A loop glutamate stands out on the target, an Imm1 family immunity protein: arginine, lysine and tyrosine side chains from a two-helix minibinder converge on it. All structures and binding outcomes described here are computed predictions, and none comes from an experiment.

Target: MTSTPSEASSATGRNGGGRRSPLMLQWSRDESSGMPLEALVADRSELAAVLARIQAQAGQEGIGSMVHVWAPGTLHDVGPGPQEPEVHIETVIGDPAGAGLRWLGEVDALQAFNPDRIAPQGPITFDNCGNADEFPPSVFRLTLTDVQDILTEYLETGNRTATLAWTSLAFMGDPEP

Starting binder: MSEELKKLKKGYLEGLKSIEDRFEKRVKKLAEKHGGDSEPFRILYEALRGRYDFKAGVLTARYALKVKEEKEKQ

Predicted complex (target, then binder):
């Protein structure tokens, strides 16, 4: 059984032409409104600045932060109800053990990893927009630079980068440790 | 309750129902693809549930803010 999960990746975002969408980033929770903090970034310099701010906030609070990322320019009607983005990215940054990123498309649910990085020793607890949440250690095999590279390529091209490894979330249910 | 507050509540409840309906539709697609008792289904269901819980949370927070702002106009 040699099927590779990488073939599902061809269905999204490729060959979109020159049309770029800014990214919406949402994280943490503003206590007075109950809304997540938000930033809309239009280029790599703005993206880097917002990620650095989130990283610094996580360091001050002593807990990593999940950032929800999507492109408003990919919102489309999918029937009755709110519009859906093409992709919803969940990325956790700010933990000293590492960063993680999940790519949730309509039919794809993928996780990025750097094959050269070892998973941390145990599950990582993080702030998910005001609620404590937790992922298994296998999620945390990225650096902040890896996250920034993934988001920059998505911002600039609309594509999921091929420069990192990806695995389907459906294959993560079988425990190895 | 004022007419503006009733309108805000109606829009909020309709938005929540839309989120629930969309989630249920997506869950049915996952179950058809993977089988409703399978480990792949459970994993993808949890990821999908988290995504829609986030959407509902943002909608609820936005509703609460709009209600607060409307009451301050009175």

That glutamate is target E84. Binder helix 2 also lies across the target's strands and neighbouring loops. Each design modifies the baseline, the best binder so far, and replacements carry forward only when their design becomes the baseline.

## Design 1: E39I

E39I replaces a helix 2 glutamate that rests against target G173. The design ranks lower. Isoleucine finds no lasting partner, and binder I43 and F54 lose touch with target G173 and H88, respectively. A branched, nonpolar residue may suit this position poorly.

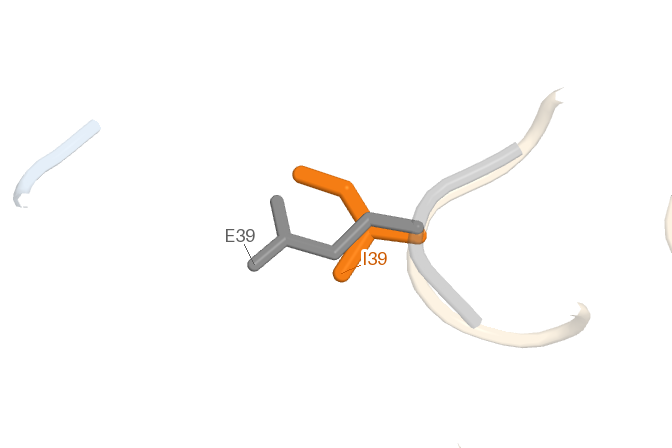
E39I, with the old binder overlaid on the new pose, the old side chain gray and the new orange; target residues, blue in other close-ups, are too distant to appear. Here and below, any dashes link polar atoms that lie close in one sampled model; the text follows the consensus of the predictions, so the two can differ.

## Design 2: Y52K

Y52K removes a helix 2 tyrosine that hydrogen-bonds to target E84. The ranking is essentially unchanged. Despite its complementary charge, lysine makes no stable contact, suggesting that the hydrogen bond is dispensable.

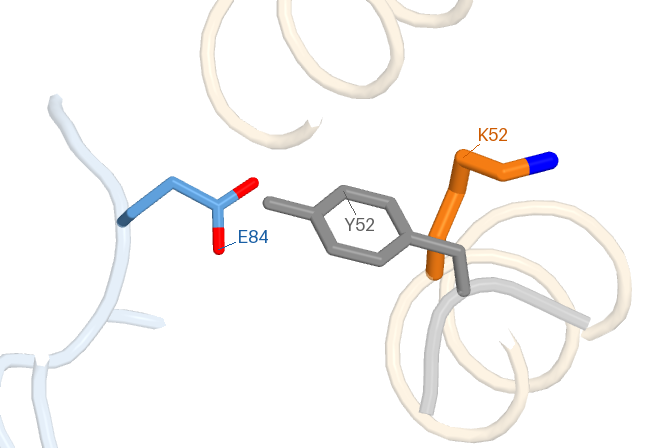
Y52K beside target E84.

## Design 3: F54Y

F54Y adds a hydroxyl to the helix 2 ring lying against target Q26, H68, H88 and C129. The modelled interface improves, and this becomes the baseline. Tyrosine stays against H68 and C129 and hydrogen-bonds to Q26, so it probably suits these partly polar surroundings better.

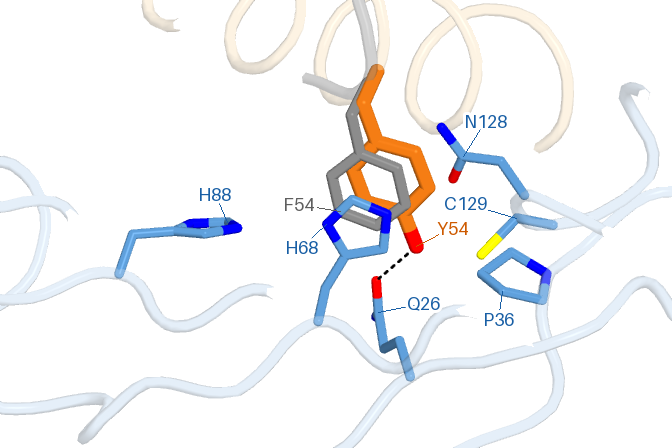
F54Y among target Q26, H68, H88 and C129.

## Design 4: K29F/H34I

K29F/H34I alters helix 1, where K29 forms a salt bridge with target E106 and touches V107, which binder H34 grazes. The result is a far poorer predicted binder. With no reliable pose, contacts cannot explain the drop, and neither replacement can be singled out.

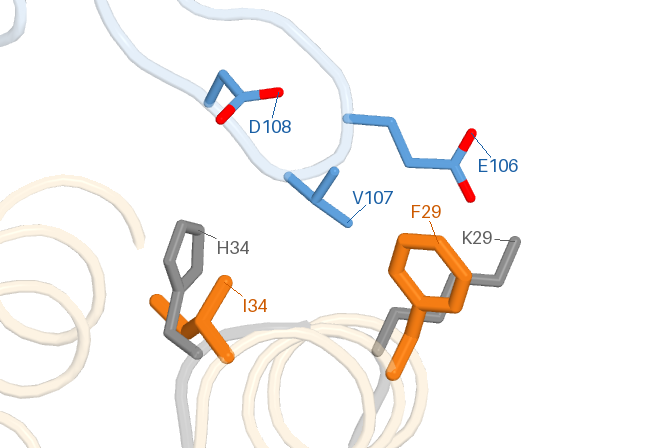
K29F/H34I overlaid on the earlier pose, near target E106, V107 and D108.

## Design 5: K33A/I43V/Y52R

K33A/I43V/Y52R spans both helices. On helix 1, K33 brushes target V107; on helix 2, I43 meets target L169 and A170, while Y52 has no consistent partner in this baseline. The modelled interaction gets weaker. Valine keeps the isoleucine's partners and the other two positions are unengaged, so the contacts offer no clear cause.

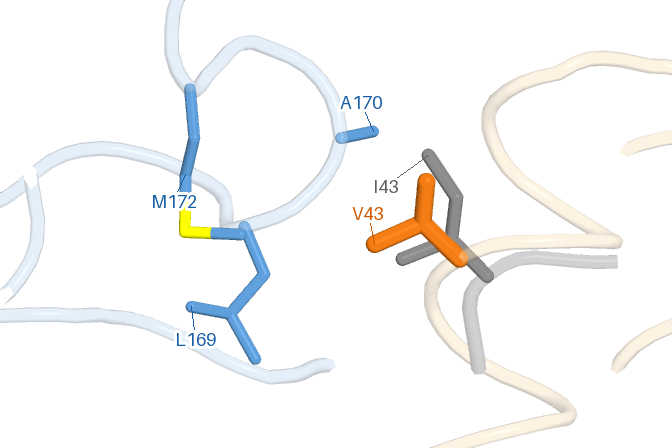
I43V beside target L169, A170 and M172.

## Design 6: L44R/Y54S

On helix 2, L44R/Y54S replaces the leucine touching target A109 and the tyrosine engaging target Q26, H68 and C129. The design ranks far lower, and its placement on the target is uncertain. Serine is probably too short to stand in for the ring, though the added arginine may also contribute.

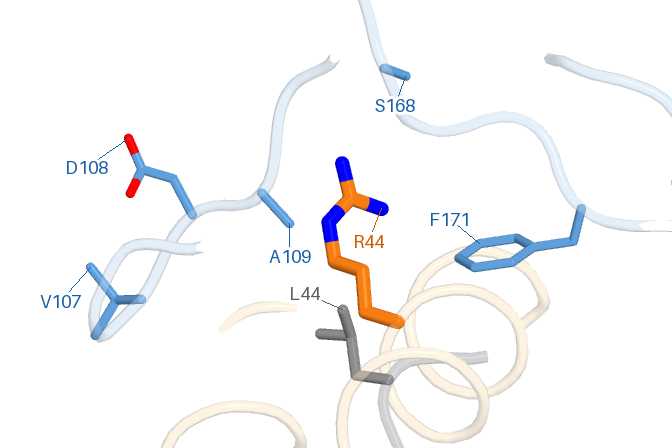
L44R near target D108, A109 and F171.

## Design 7: H34Y/K55H/G57D

H34Y/K55H/G57D changes lightly engaged positions. H34 on helix 1 grazes target V107; on helix 2, K55 grazes target L75 and G57 has no regular partner. The modelled interaction gets stronger, and all three replacements enter the baseline.

Binder D57 forms a salt bridge with target R29, Y34 brushes target F171, and H55 brushes target P85 and H88. The new charge pair is a plausible cause, but is not tested alone.

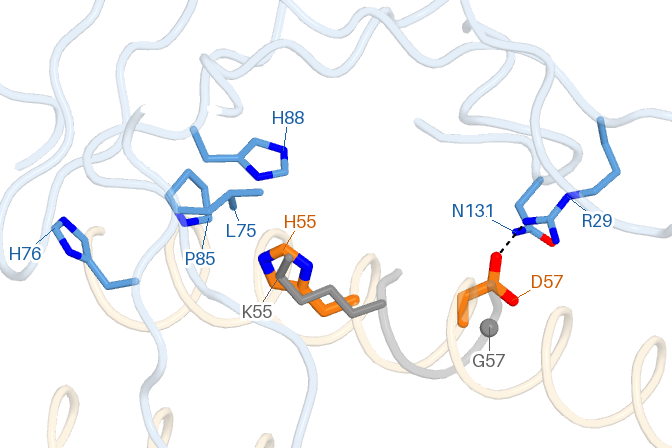
K55H/G57D with target R29, L75, P85 and H88.

## Design 8: K29E/Y54N/L65A

K29E/Y54N/L65A reverses the helix 1 charge paired with target E106. On helix 2, it removes the ring hydrogen-bonded to target Q26 and shortens the leucine against target S33. The modelled interface deteriorates sharply, leaving no dependable pose. Charge repulsion or lost packing could be responsible; as in design 6, a large drop accompanies removal of Y54.

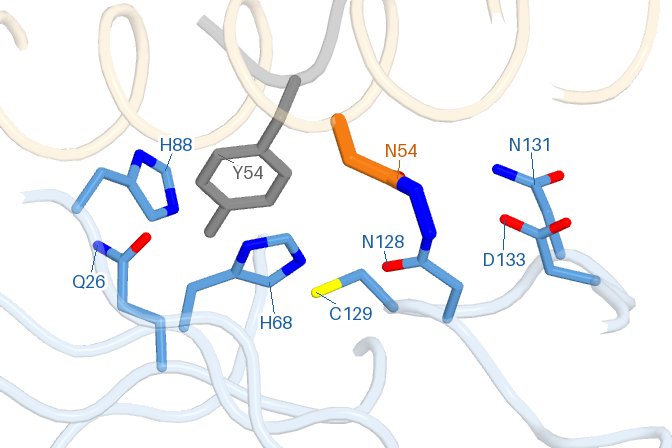
Y54N among target Q26, H68, H88 and C129.

## Design 9: V58T

V58T puts a hydroxyl where a helix 2 valine meets target P36. The ranking holds level. Threonine only skims target Q26 and M35. Binder D57 loses its salt bridge while binder R26 gains one with target E106, changes that may offset each other.

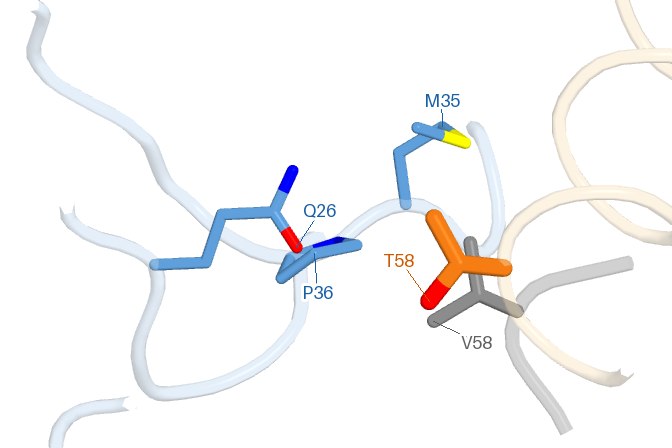
V58T beside target Q26, M35 and P36.

## Design 10: A47D

A47D introduces charge at a helix 2 alanine just within reach of target R102, L104, A109 and L169. This is a poorer predicted binder. Aspartate pairs with R102, but binder R51 loses its salt bridge to target E84 and its hydrogen bond to the P85 backbone. Those losses, and the cost of placing charge among leucines, probably outweigh the gain.

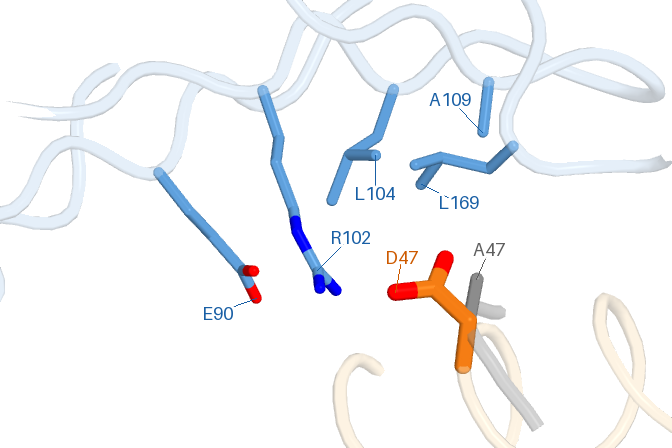
A47D among target R102, L104, A109 and L169.

## Design 11: R26Y/L44F

R26Y/L44F replaces a helix 1 arginine engaging target E84, G105 and E106, and a helix 2 leucine against target A109 and A170. Predicted binding stays much the same. Binder F44 additionally reaches target D108 and F171, while Y26 retains only packing against target E106. Broader packing may compensate for lost polar bonds.

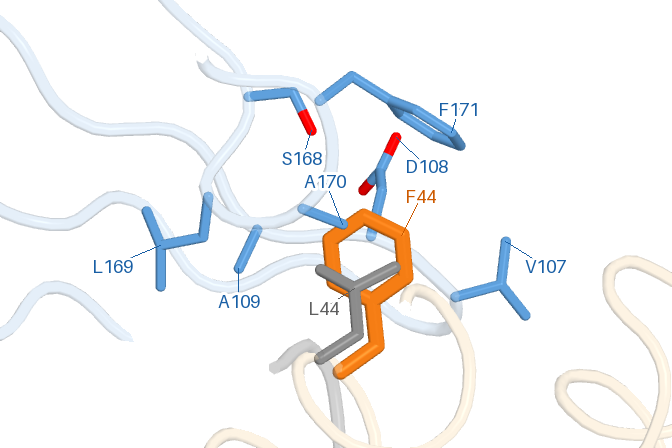
L44F with target D108, A109, A170 and F171.

## Design 12: K29S

K29S shortens the helix 1 lysine that pairs with target E106 and leans on V107. The design ranks alongside the baseline. Serine makes no lasting contact, but binder R42 gains a salt bridge with target D174, and binder I43 and E46 reach target F171. Either these compensate or the lysine contributes little.

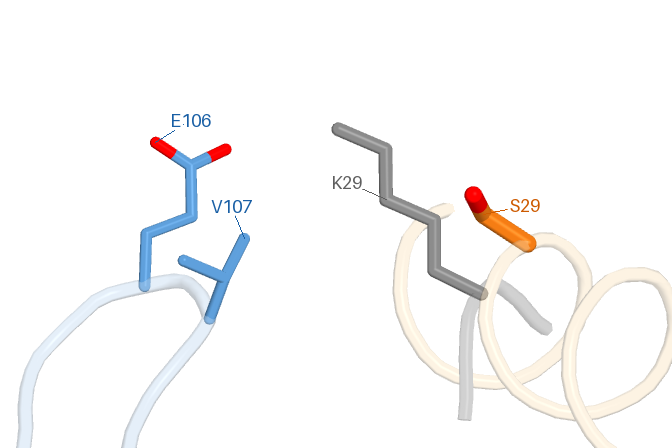
K29S near target E106 and V107.

## Design 13: S18E

S18E lengthens a helix 1 residue in glancing contact with target G81. The modelled interaction gets weaker. Glutamate merely brushes target P80 and P82. Binder R26 loses its hydrogen bond to the target G105 backbone, but neutral designs lose it too, so the cause remains unclear.

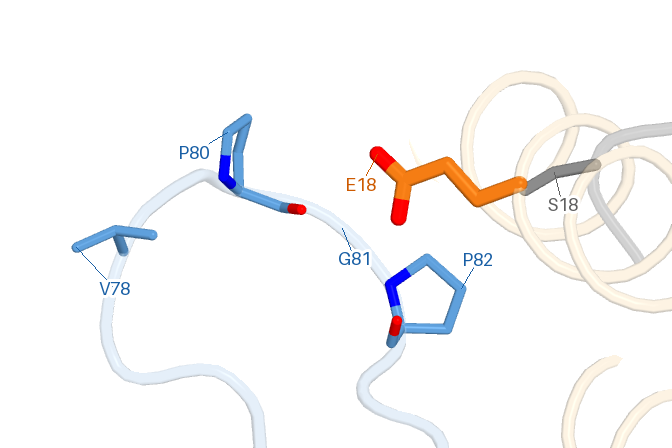
S18E beside target P80, G81 and P82.

## Design 14: R22M/L30F/Y52F

R22M/L30F/Y52F alters two partners of target E84: salt-bridged R22 on helix 1 and hydrogen-bonded Y52 on helix 2. It also enlarges L30, which touches target V107 from helix 1. The modelled interface deteriorates. Binder M22 and F52 still touch E84, and F30 extends to target D108. Nonpolar neighbours may leave the E84 carboxylate poorly satisfied, although the individual effects are unresolved.

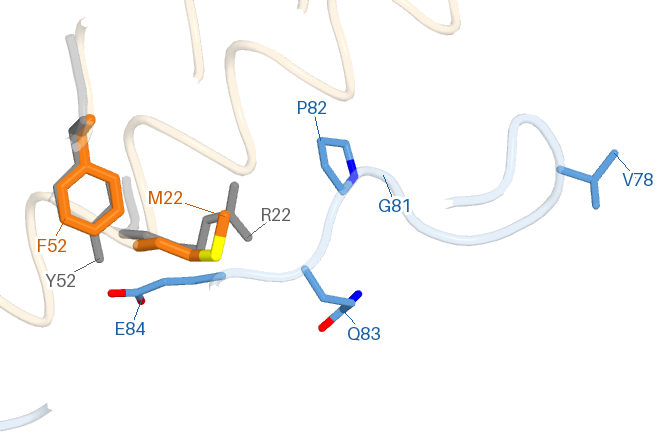
R22M/Y52F near target V78, P82 and E84.

## Design 15: L44S

L44S trims the helix 2 leucine lying on target A109 and A170. The ranking hardly moves. Serine only grazes A170, which binder Y34 now contacts, so a large side chain at position 44 appears unnecessary.

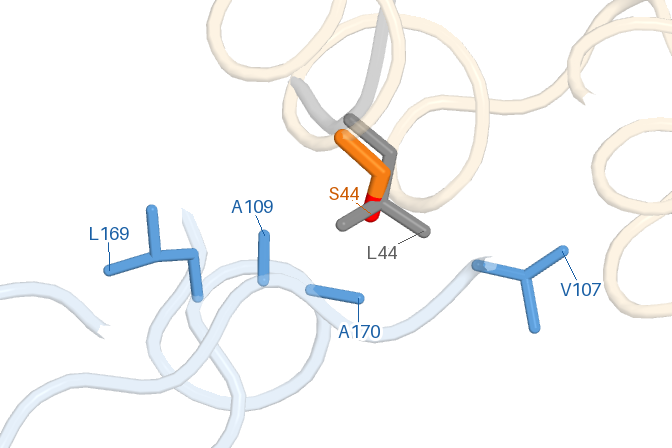
L44S near target A109 and A170.

## Design 16: A47L/L48H

A47L/L48H changes neighbours on helix 2. A47 lightly touches target R102, L104, A109 and L169, while L48 skims target G105 and E106. The design ranks higher and becomes the baseline.

Binder L47 settles against target L169, and H48 meets target L104 while hydrogen-bonding to the D108 backbone. Binder Y54 and H55 also reach target W70. Closer packing and the new polar bond probably help, though the credit belongs to the pair.

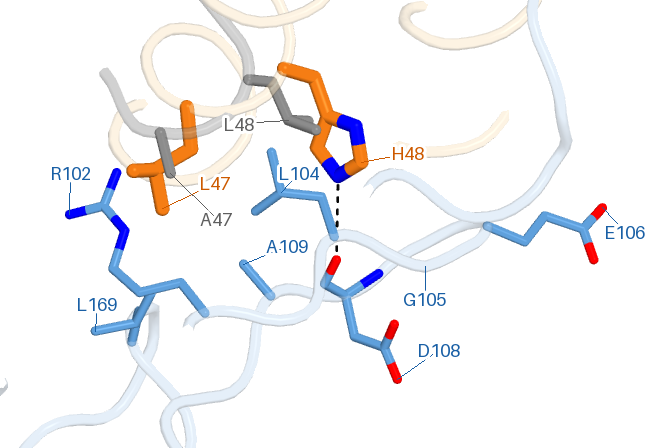
A47L/L48H with target L104, D108 and L169.

## Design 17: K29R

K29R conserves the charge of the helix 1 lysine engaging target E106 and V107. The modelled interaction is about as strong as before. Arginine reproduces both the salt bridge and the packing, apparently adding nothing, and lysine stays.

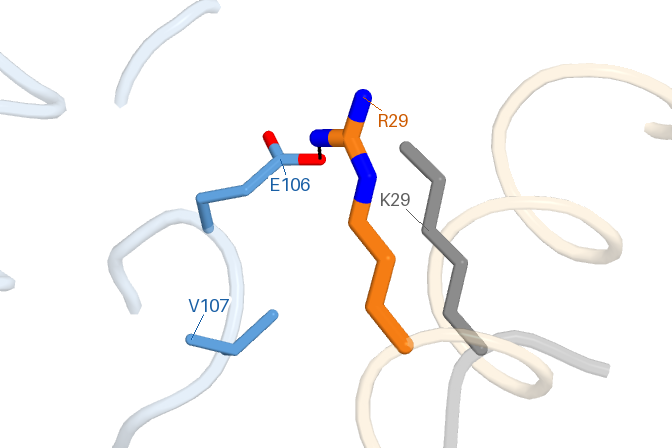
K29R beside target E106 and V107.

## What the target wants

The best overall is design 16, which carries H34Y/A47L/L48H/F54Y/K55H/G57D. It is a far better predicted binder than the start, with a confidently modelled interface.

Final binder: MSEELKKLKKGYLEGLKSIEDRFEKRVKKLAEKYGGDSEPFRILYELHRGRYDYHADVLTARYALKVKEEKEKQ

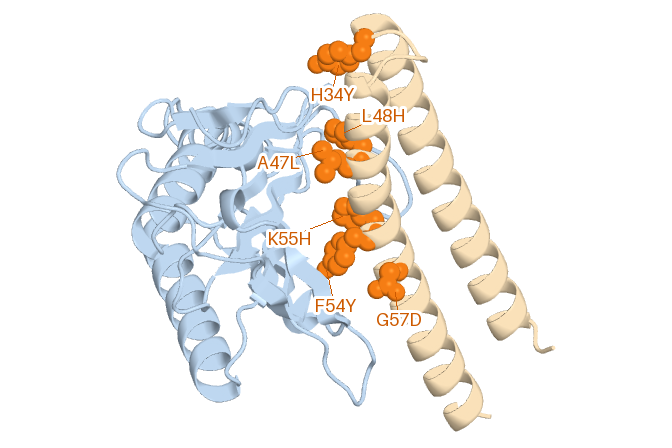
The final complex, with the target pale blue, the binder pale orange and side chains that differ from the start as orange spheres.

The predictions favor an interface carried by binder helix 2. The clearest preference is tyrosine at position 54, hydrogen-bonded to target Q26 and packed against H68, W70, H88 and C129. Binder R51, never replaced, pairs with target E84 and bonds to the backbone of P85, L104 and G105. From helix 1, R26 also pairs with E84.

Other preferences rest on combined replacements: nonpolar leucine at binder position 47 with hydrogen-bonding histidine at 48, and tyrosine at 34 with histidine at 55 and aspartate at 57. The last three meet target F171, H88 and R29, respectively. Binder positions 29, 44, 52 and 58 each tolerate some variation.

The predictions disfavor aspartate at binder position 47, despite its salt bridge, as well as glutamate at 18 and isoleucine at 39. With less certainty, because other replacements accompany them, they also argue against small polar residues at 54 and against making the partners of target E84 nonpolar.